Editing an antibody Fv against an archaeal recombinase domain protein

The target was a resolvase/invertase-type recombinase catalytic domain-containing protein from Euryarchaeota.

Target sequence: MQPKNEELLKFEGIISELKRRDIVVLTHRPTRWGYVVDAVIPSEKVVILKMPDFFKFGVAMRMLQDLTTKLNGDGYQVLMMPRRKMNAEQISAFCDEISVKSPVLAA

Starting Fv, numbered sequentially along each chain: VH: EVQLVESGAEVKKPGSSVKVSCKASGYIFTLGSIHWVRQAPGQGLEWMGGITPDYDLTYYAQKFQGRVTITADESTSTAYMELSSLRSEDTAVYYCARIMRAGRRRLDVWGQGTTVTVSS VL: QSALTQPASVSGSLGQSVTISCTGTSSDGGGFYHVSWYQQHPGKAPNLMIYETTRPSGVSNRFSGSKSGNTASLTISGLQAEDEADYYCSSIAGLFYLVFGGGTKLTVL

This is the structural model for those sequences.
């Protein structure tokens, strides 16, 4: 894995941990409003968004606000993916905040 | 144990500024946000603004825009709130509180509160 | 700026149930989402009692939350003297912004 792809590795790590916990995760899902969201966890009513580096620009912030309002109206909560490096323990902690249930460990 | 510990009480003159600190411990500081809420004597809770350190993102209530500055120092896990051009109406208890993740609007851990008295 | 409306006071007798309402409106596009409830005893910091319909660990099961349309409700069953406090609702107003209701003083008779 190349260090330059750390955000992709974090995203894949989070998705893999949720799947290991037997939690259904849908990725790259189009919405009826034309936005594409990075991950959906239907059982928890959660959407995860990767935030582009330019998200603080006015247009990107307005699009984020519009998408967030629409997802909230459908009963979803929006989580921004952490930007800092994460080790396995931090990935596990992030996933704990998505679901309160402990994973089922396979033998 | 998760804790937010605020700086001590302050007495200020009108027109001056106050800077309250909020030191966080017991959790990964960058996985949450810190919010500032004040309460004037006999009054309700009033949200002032907050910071999400992971994104270096600040947000302020319209009422305080231009008078409040919220910052954070990740190396010390400490957030700060500075309120300028103080008036007697700013006499209040100032709380910091955390939200563990953006999008989950819960203030689950609160500081003990900092009393700021503005007397003319 | 959006406001949340709570009754100024409610009362109930020991052992009874009370419900505190929180009604929101969206006049600036903020909406009424992710409502949470806080209890505050005199001289103390607020405590989170309910977020949406979830009860945090350590909060008595006598507390429950619900939401219908633009009204959220906190229900406290089996009232005890220690439940006498101020109660605040909070919700989202715009992107990442919070707002509090005016608060409700609960008196236990």
């Amino acid at each position: 894995m190349q260090p330059k792809n750390e955000e992709l590795l974090k995203f894949e790590g989070i998705i893999s941990e949720l799947k290991r916990r037997d939690i259904v995760v849908l990725t790259h899902r189009p919405t009826r409003w034309g936005y594409v969201v990075d991950a959906v966890i239907p059982s928890e009513k959660v959407v995860i968004l990767k935030m582009p580096d330019f998200f603080k620009f006015g247009v990107a912030m307005r699009m984020l606000q519009d998408l967030t309002t629409k997802l909230n109206g459908d009963g979803y909560q929006v989580l921004m993916m952490p930007r800092r490096k994460m080790n396995a323990e931090q990935i596990s902690a992030f996933c704990d905040e998505i679901s309160v249930k402990s994973p089922v460990l396979a033998a | 144990e998760v804790q937010l510990v605020e700086s001590g009480a302050e007495v200020k003159k009108p027109g001056s500024s106050v800077k309250v600190s909020c030191k966080a411990s017991g959790y990964i500081f960058t996985l949450g946000s810190i919010h500032w809420v004040r309460q004037a004597p006999g009054q309700g809770l009033e949200w002032m603004g907050g910071i999400t350190p992971d994104y270096d993102l600040t947000y302020y209530a319209q009422k305080f825009q231009g008078r409040v500055t919220i910052t954070a120092d990740e190396s010390t896990s400490t957030a700060y709130m500075e309120l300028s051009s103080l008036r007697s109406e700013d006499t209040a208890v100032y709380y910091c509180a955390r939200i563990m993740r953006a999008g989950r609007r819960r203030l689950d851990v609160w500081g003990q509160g900092t009393t700021v008295t503005v007397s003319s | 700026q959006s406001a949340l409306t709570q009754p100024a006071s409610v009362s109930g007798s020991l052992g009874q149930s009370v419900t505190i309402s929180c009604t929101g409106t969206s006049s600036d596009g903020g909406g009424f989402y992710h409502v949470s409830w806080y209890q505050q005893h005199p001289g103390k910091a607020p405590n989170l009692m309910i977020y949406e319909t979830t009860r945090p660990s350590g909060v008595s099961n006598r507390f429950s939350g619900s939401k219908s349309g633009n009204t959220a409700s906190l229900t406290i069953s089996g009232l005890q003297a220690e439940d006498e406090a101020d109660y605040y609702c909070s919700s989202i107003a715009g992107l990442f912004y919070l707002v509090f209701g005016g608060g409700t003083k609960l008196t236990v008779l």

All the structures and binding outcomes here were computed rather than measured.

The first design changed light-chain histidine 34 to phenylalanine in CDR-L1, and its predicted affinity rose above that of the starting Fv. The histidine had hydrogen-bonded to target Asn72 and rested against Asn72 and Gln77. Phenylalanine gave up that bond but lay across target Asn72, Gly75, Tyr76 and Gln77, while heavy-chain Arg104 gained packing against target Glu44. Covering this patch with a larger ring was apparently worth more than the polar contact. This became the working design.

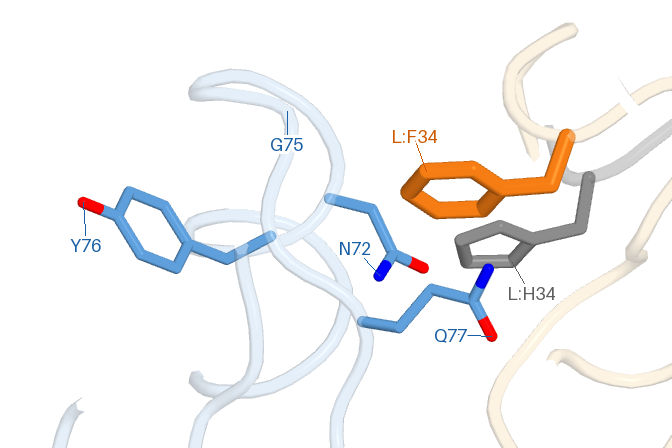
Light-chain histidine 34 to phenylalanine, with the old side chain in gray, the new one in orange, and target Asn72, Gly75, Tyr76 and Gln77 in blue. Each close-up shows one of several predicted models, with close polar atoms joined by dashes; the text counts only contacts that most of the models share.

With light-chain glycine 30 changed to arginine, also in CDR-L1, engagement with the target was predicted to be preserved. Neither residue made a lasting contact with the target, so the new charge seemingly had nothing to work with. Glycine stayed.

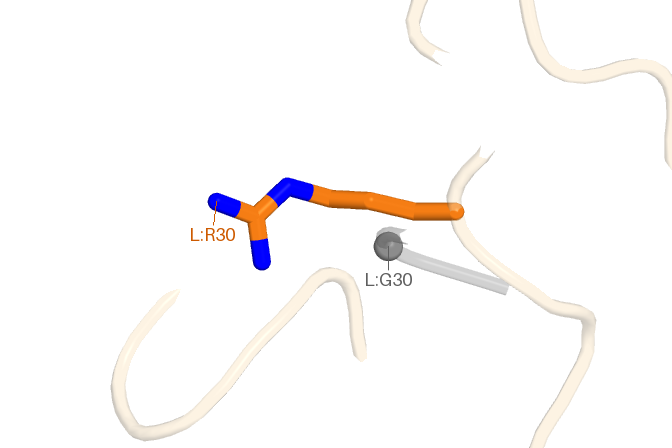
Light-chain glycine 30 to arginine, with no target residue near enough to be drawn.

Compared with the working design, heavy-chain arginine 104 to leucine in CDR-H3 ranked lower for predicted binding. The arginine had formed a salt bridge with target Glu44, hydrogen-bonded to the backbones of target Glu44 and Ile98, and leaned on Glu44 and Gln77. Leucine has no charge or side-chain donors to replace those bonds, and it only grazed target Gln77 and Leu79. The edit was dropped.

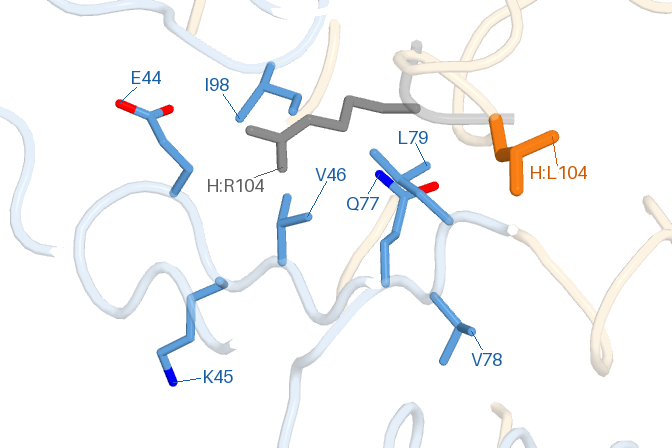
Heavy-chain arginine 104 to leucine, among target residues including Glu44, Gln77, Leu79 and Ile98.

Changing heavy-chain arginine 104 to valine sank the modelled affinity below that of the working design. Valine sat against target Gln77 and bonded to it through its own backbone, but the links to target Glu44 and Ile98 were gone. Light-chain Phe96 also lost contact with target Met80. A small hydrophobic residue seemed a poor trade for arginine's reach and charge, and arginine remained.

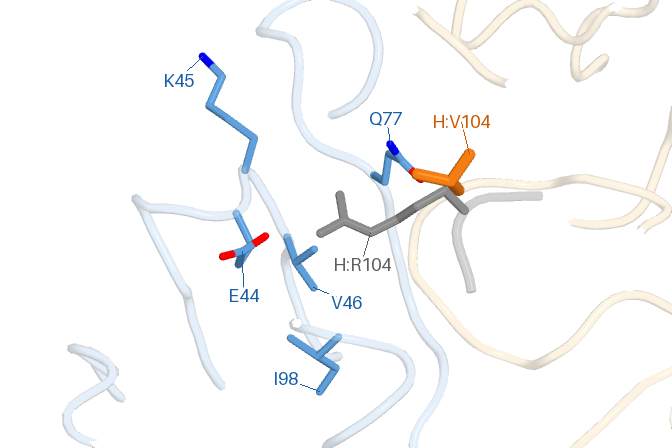
Heavy-chain arginine 104 to valine, with target Glu44, Lys45, Val46, Gln77 and Ile98.

When the binder took on heavy-chain arginine 101 to leucine in CDR-H3, its expected engagement was enhanced. This arginine had only skimmed the target from Leu79 to Arg83, and leucine's contacts with target Leu79, Met80 and Pro82 were similarly faint. Elsewhere, heavy-chain Leu31 reached target Gln90, and heavy-chain Tyr55 bonded to the backbone of target Met80. Heavy-chain Asp54 shifted its packing from target Arg83 to Arg84 but lost its salt bridge, and heavy-chain Arg104 lost its packing against target Glu44. These mixed changes gave no clear explanation, though removing an unpaired charge beside a largely hydrophobic stretch may have helped. The leucine joined the working design.

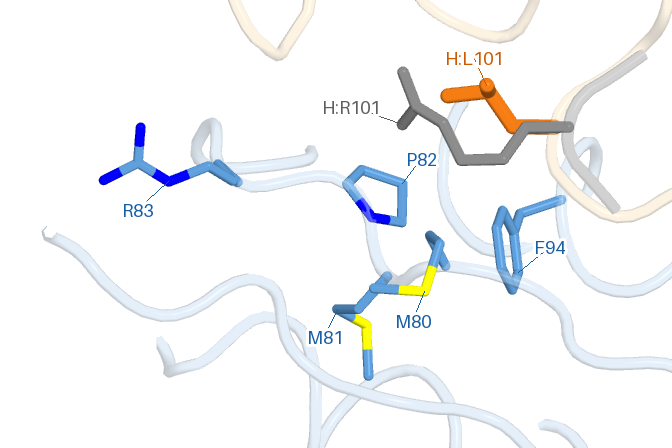
Heavy-chain arginine 101 to leucine, with target Met80, Met81, Pro82, Arg83 and Phe94.

Heavy-chain leucine 31 to phenylalanine, in CDR-H1, ranked below the working design for computed binding. The ring kept leucine's contacts with target Pro82 and Gln90 and added Met86. Heavy-chain Asp54 regained its salt bridge to target Arg84, but the hydrogen bonds from heavy-chain Pro53 to target Arg84 and from heavy-chain Tyr55 to target Met80 disappeared. The extra bulk may have nudged CDR-H2 out of position. Leucine was retained.

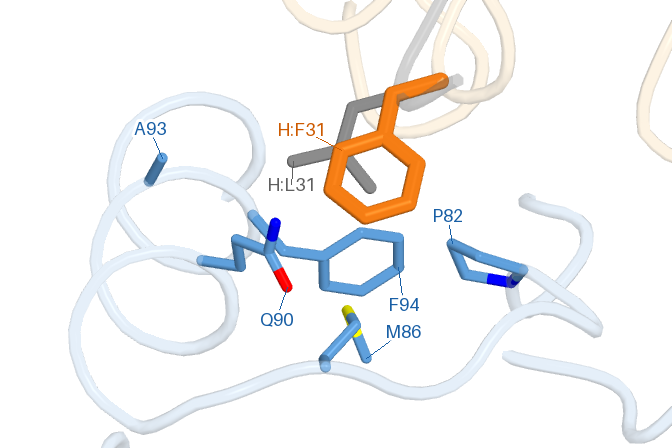
Heavy-chain leucine 31 to phenylalanine, with target Pro82, Met86, Gln90, Ala93 and Phe94.

Heavy-chain alanine 102 to glycine, in CDR-H3, lifted predicted affinity above that of the working design. Alanine had rested on target Phe94, whereas glycine made a backbone-to-backbone hydrogen bond with target Ile98. Heavy-chain Leu101 also settled against target Pro82, and heavy-chain Asp56 formed a salt bridge with target Arg84. Losing the methyl group probably gave the loop room or flexibility to fit more closely. The edit was carried forward.

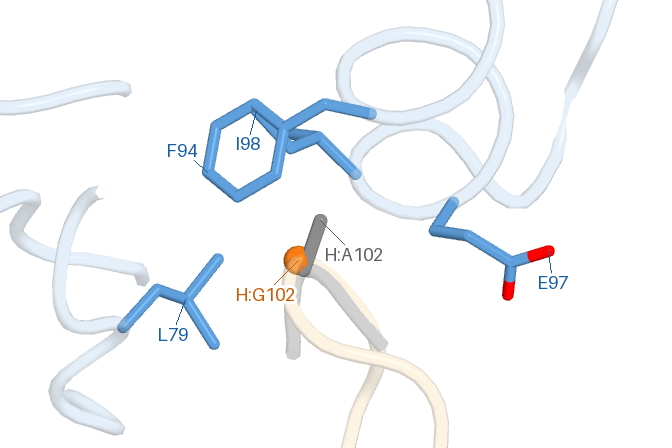
Heavy-chain alanine 102 to glycine, with target Leu79, Phe94, Glu97 and Ile98.

Light-chain glycine 30 to arginine, tried on this updated design, left modelled engagement about the same. Glycine still had no stable partner, and arginine merely brushed target Thr69, as might be expected at the rim of an interface. It was not adopted.

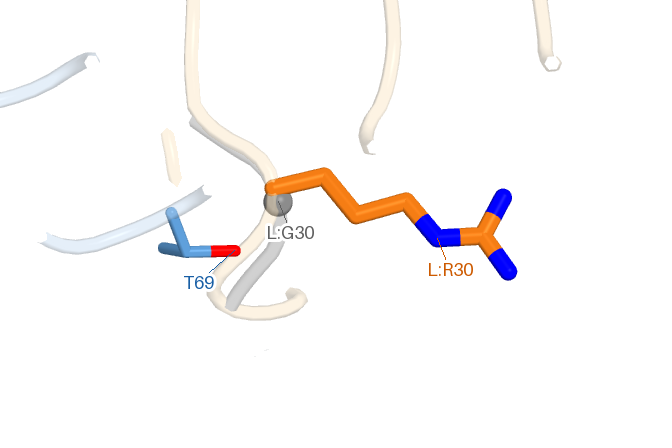
Light-chain glycine 30 to arginine, beside target Thr69.

Set against the working design, heavy-chain leucine 101 to tyrosine ranked lower for predicted binding. Leucine by now touched both target Pro82 and Phe94, while tyrosine touched Met81 and Pro82 and let go of Phe94. Heavy-chain Pro53 and Asp54 lost their backbone hydrogen bonds to target Arg84, although Asp54 gained a salt bridge to it. Given the earlier arginine result, this site seemed to suit a compact hydrophobic side chain, and leucine stayed.

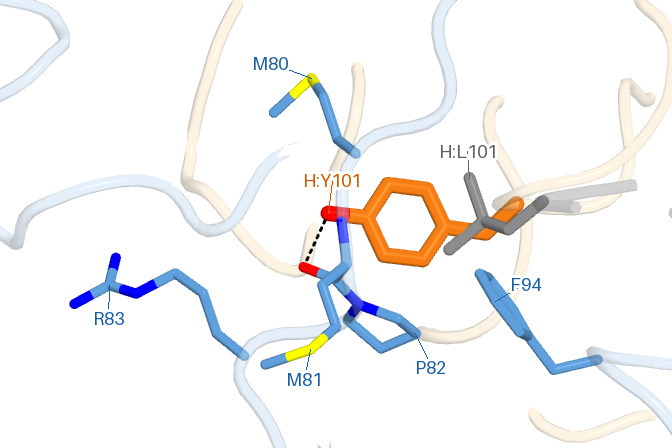
Heavy-chain leucine 101 to tyrosine, with target Met80, Met81, Pro82, Arg83 and Phe94.

For light-chain isoleucine 92 to arginine, in CDR-L3, computed affinity stayed about level. A glancing contact with target Asn72 became a hydrogen bond, but light-chain Phe34 lost contact with target Gly75 and heavy-chain Arg104 with target Val46. The gains and losses may have cancelled, and the working design kept isoleucine.

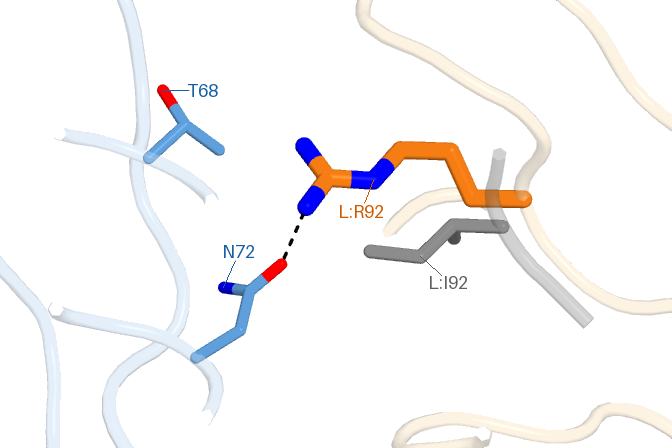
Light-chain isoleucine 92 to arginine, with target Thr68 and Asn72.

With heavy-chain aspartate 54 changed to asparagine in CDR-H2, engagement was expected to hold steady. Both residues lay against target Pro82 and Arg84, bonded to the backbones of target Arg83 and Arg84, and bonded to Arg84 through their own backbone. Shape and hydrogen bonding therefore appeared to matter more here than charge. Aspartate remained.

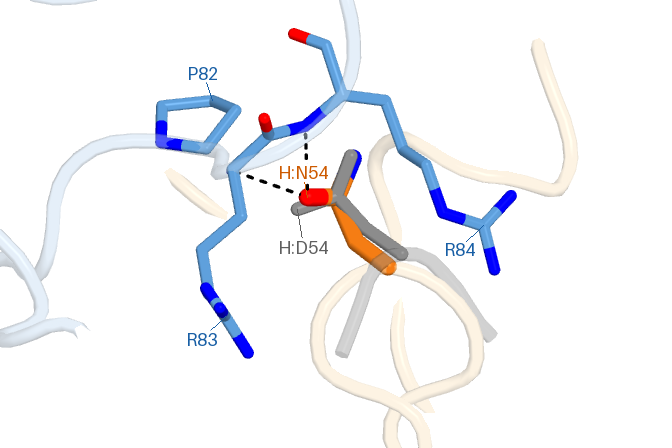
Heavy-chain aspartate 54 to asparagine, with target Pro82, Arg83 and Arg84.

Heavy-chain methionine 100 to arginine, in CDR-H3, placed behind the working design for modelled binding. Arginine kept methionine's packing against target Glu97 and added a salt bridge to it. However, heavy-chain Asp56 switched its salt bridge from target Arg84 to Lys56, and heavy-chain Arg104 lost contact with target Val46. The local contacts did not explain the decline, though the cost of stripping water from another charge in an arginine-rich loop may have contributed. Methionine was kept.

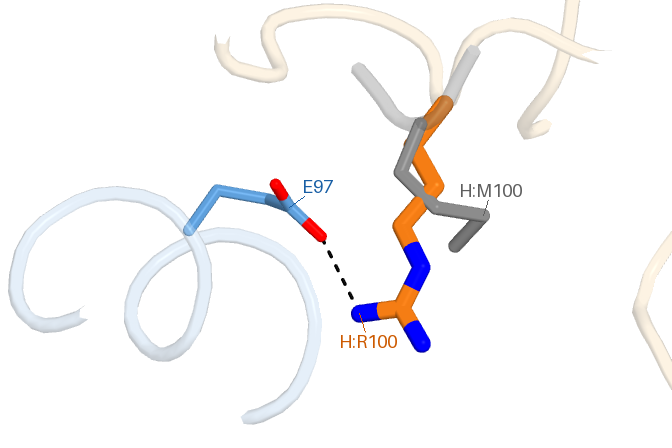
Heavy-chain methionine 100 to arginine, beside target Glu97.

Heavy-chain arginine 104 to asparagine took predicted affinity below that of the working design. Asparagine touched only target Gln77, giving up the contacts with target Glu44, Val46 and Ile98. Heavy-chain Arg105 and light-chain Glu52 also lost their hydrogen bonds to target Gln77. Polarity alone seemed insufficient without length and positive charge, and the edit was discarded.

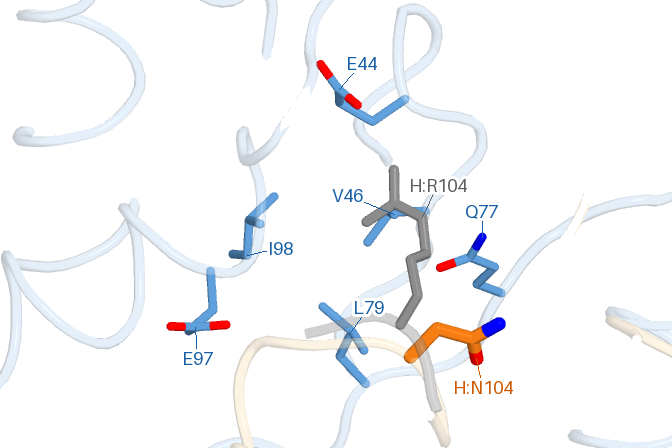
Heavy-chain arginine 104 to asparagine, among target residues including Glu44, Val46, Gln77 and Ile98.

When light-chain phenylalanine 34 was changed to tyrosine, predicted engagement was preserved. Tyrosine still lay against target Asn72 and Gln77, but traded contact with target Gly75 and Tyr76 for hydrogen bonds to Asn72 and the Val78 backbone. Either six-membered ring apparently served this patch, and phenylalanine stayed.

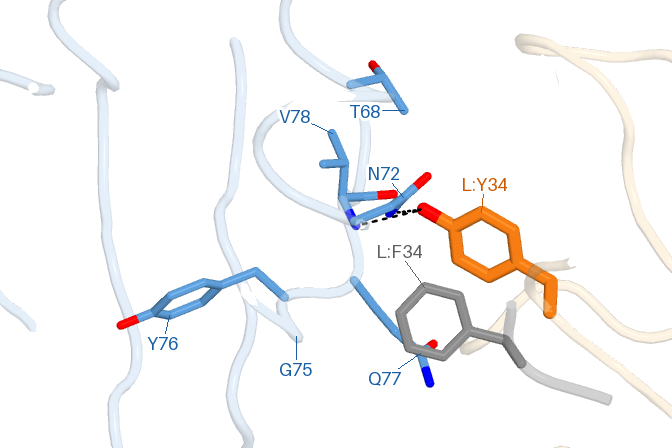
Light-chain phenylalanine 34 to tyrosine, among target residues including Asn72, Gly75, Tyr76, Gln77 and Val78.

Light-chain glutamate 52 to tyrosine, in CDR-L2, ranked about equal to the working design for computed binding. Glutamate's hydrogen bond to target Gln77 vanished and tyrosine found no consistent partner, while light-chain Leu95 gained contact with target Met61. The lost bond may have contributed little. The working design was unchanged.

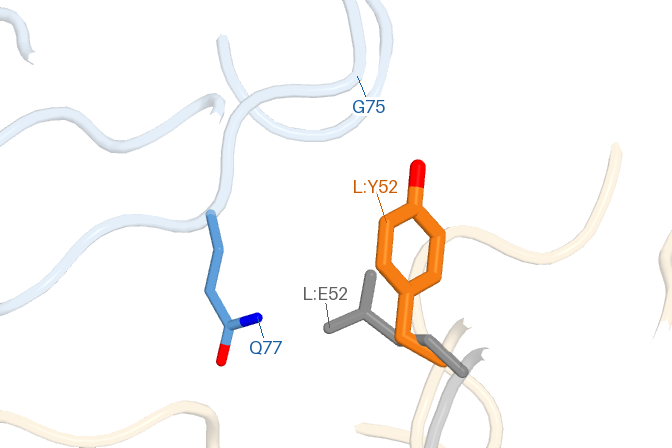
Light-chain glutamate 52 to tyrosine, with target Gly75 and Gln77.

The best design overall combined light-chain histidine 34 to phenylalanine, heavy-chain arginine 101 to leucine and heavy-chain alanine 102 to glycine. Its predicted binding was far better than that of the starting Fv, and its interface was modelled with confidence.

Final sequence: VH: EVQLVESGAEVKKPGSSVKVSCKASGYIFTLGSIHWVRQAPGQGLEWMGGITPDYDLTYYAQKFQGRVTITADESTSTAYMELSSLRSEDTAVYYCARIMLGGRRRLDVWGQGTTVTVSS VL: QSALTQPASVSGSLGQSVTISCTGTSSDGGGFYFVSWYQQHPGKAPNLMIYETTRPSGVSNRFSGSKSGNTASLTISGLQAEDEADYYCSSIAGLFYLVFGGGTKLTVL

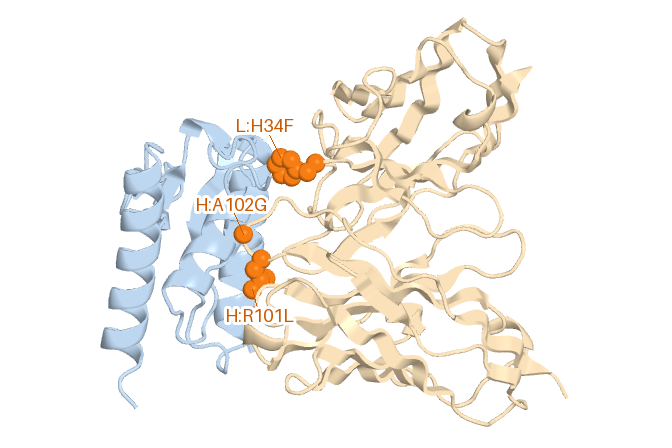
The final complex, with the target in pale blue, the binder in pale orange and the side chains that differ from the start as orange spheres.

For this target, the predictions favored a CDR-H3 with arginine at heavy-chain 104 to reach target Glu44 and the Ile98 backbone, leucine at heavy-chain 101 against target Pro82 and Phe94, and glycine at heavy-chain 102 for a backbone bond to target Ile98. They also favored phenylalanine or tyrosine at light-chain 34, over target Asn72 and Gln77. Aspartate and asparagine did about equally well at heavy-chain 54, holding the target loop from Pro82 to Arg84.

The predictions argued against shorter, neutral residues at heavy-chain 104, against the bulky aromatics tried at heavy-chain 31 and 101, and against arginine at heavy-chain 100 or 101. The edits at light-chain 30, 52 and 92 made little difference. A new salt bridge or hydrogen bond did not by itself mean better predicted binding, so each was best judged alongside what shifted elsewhere in the interface.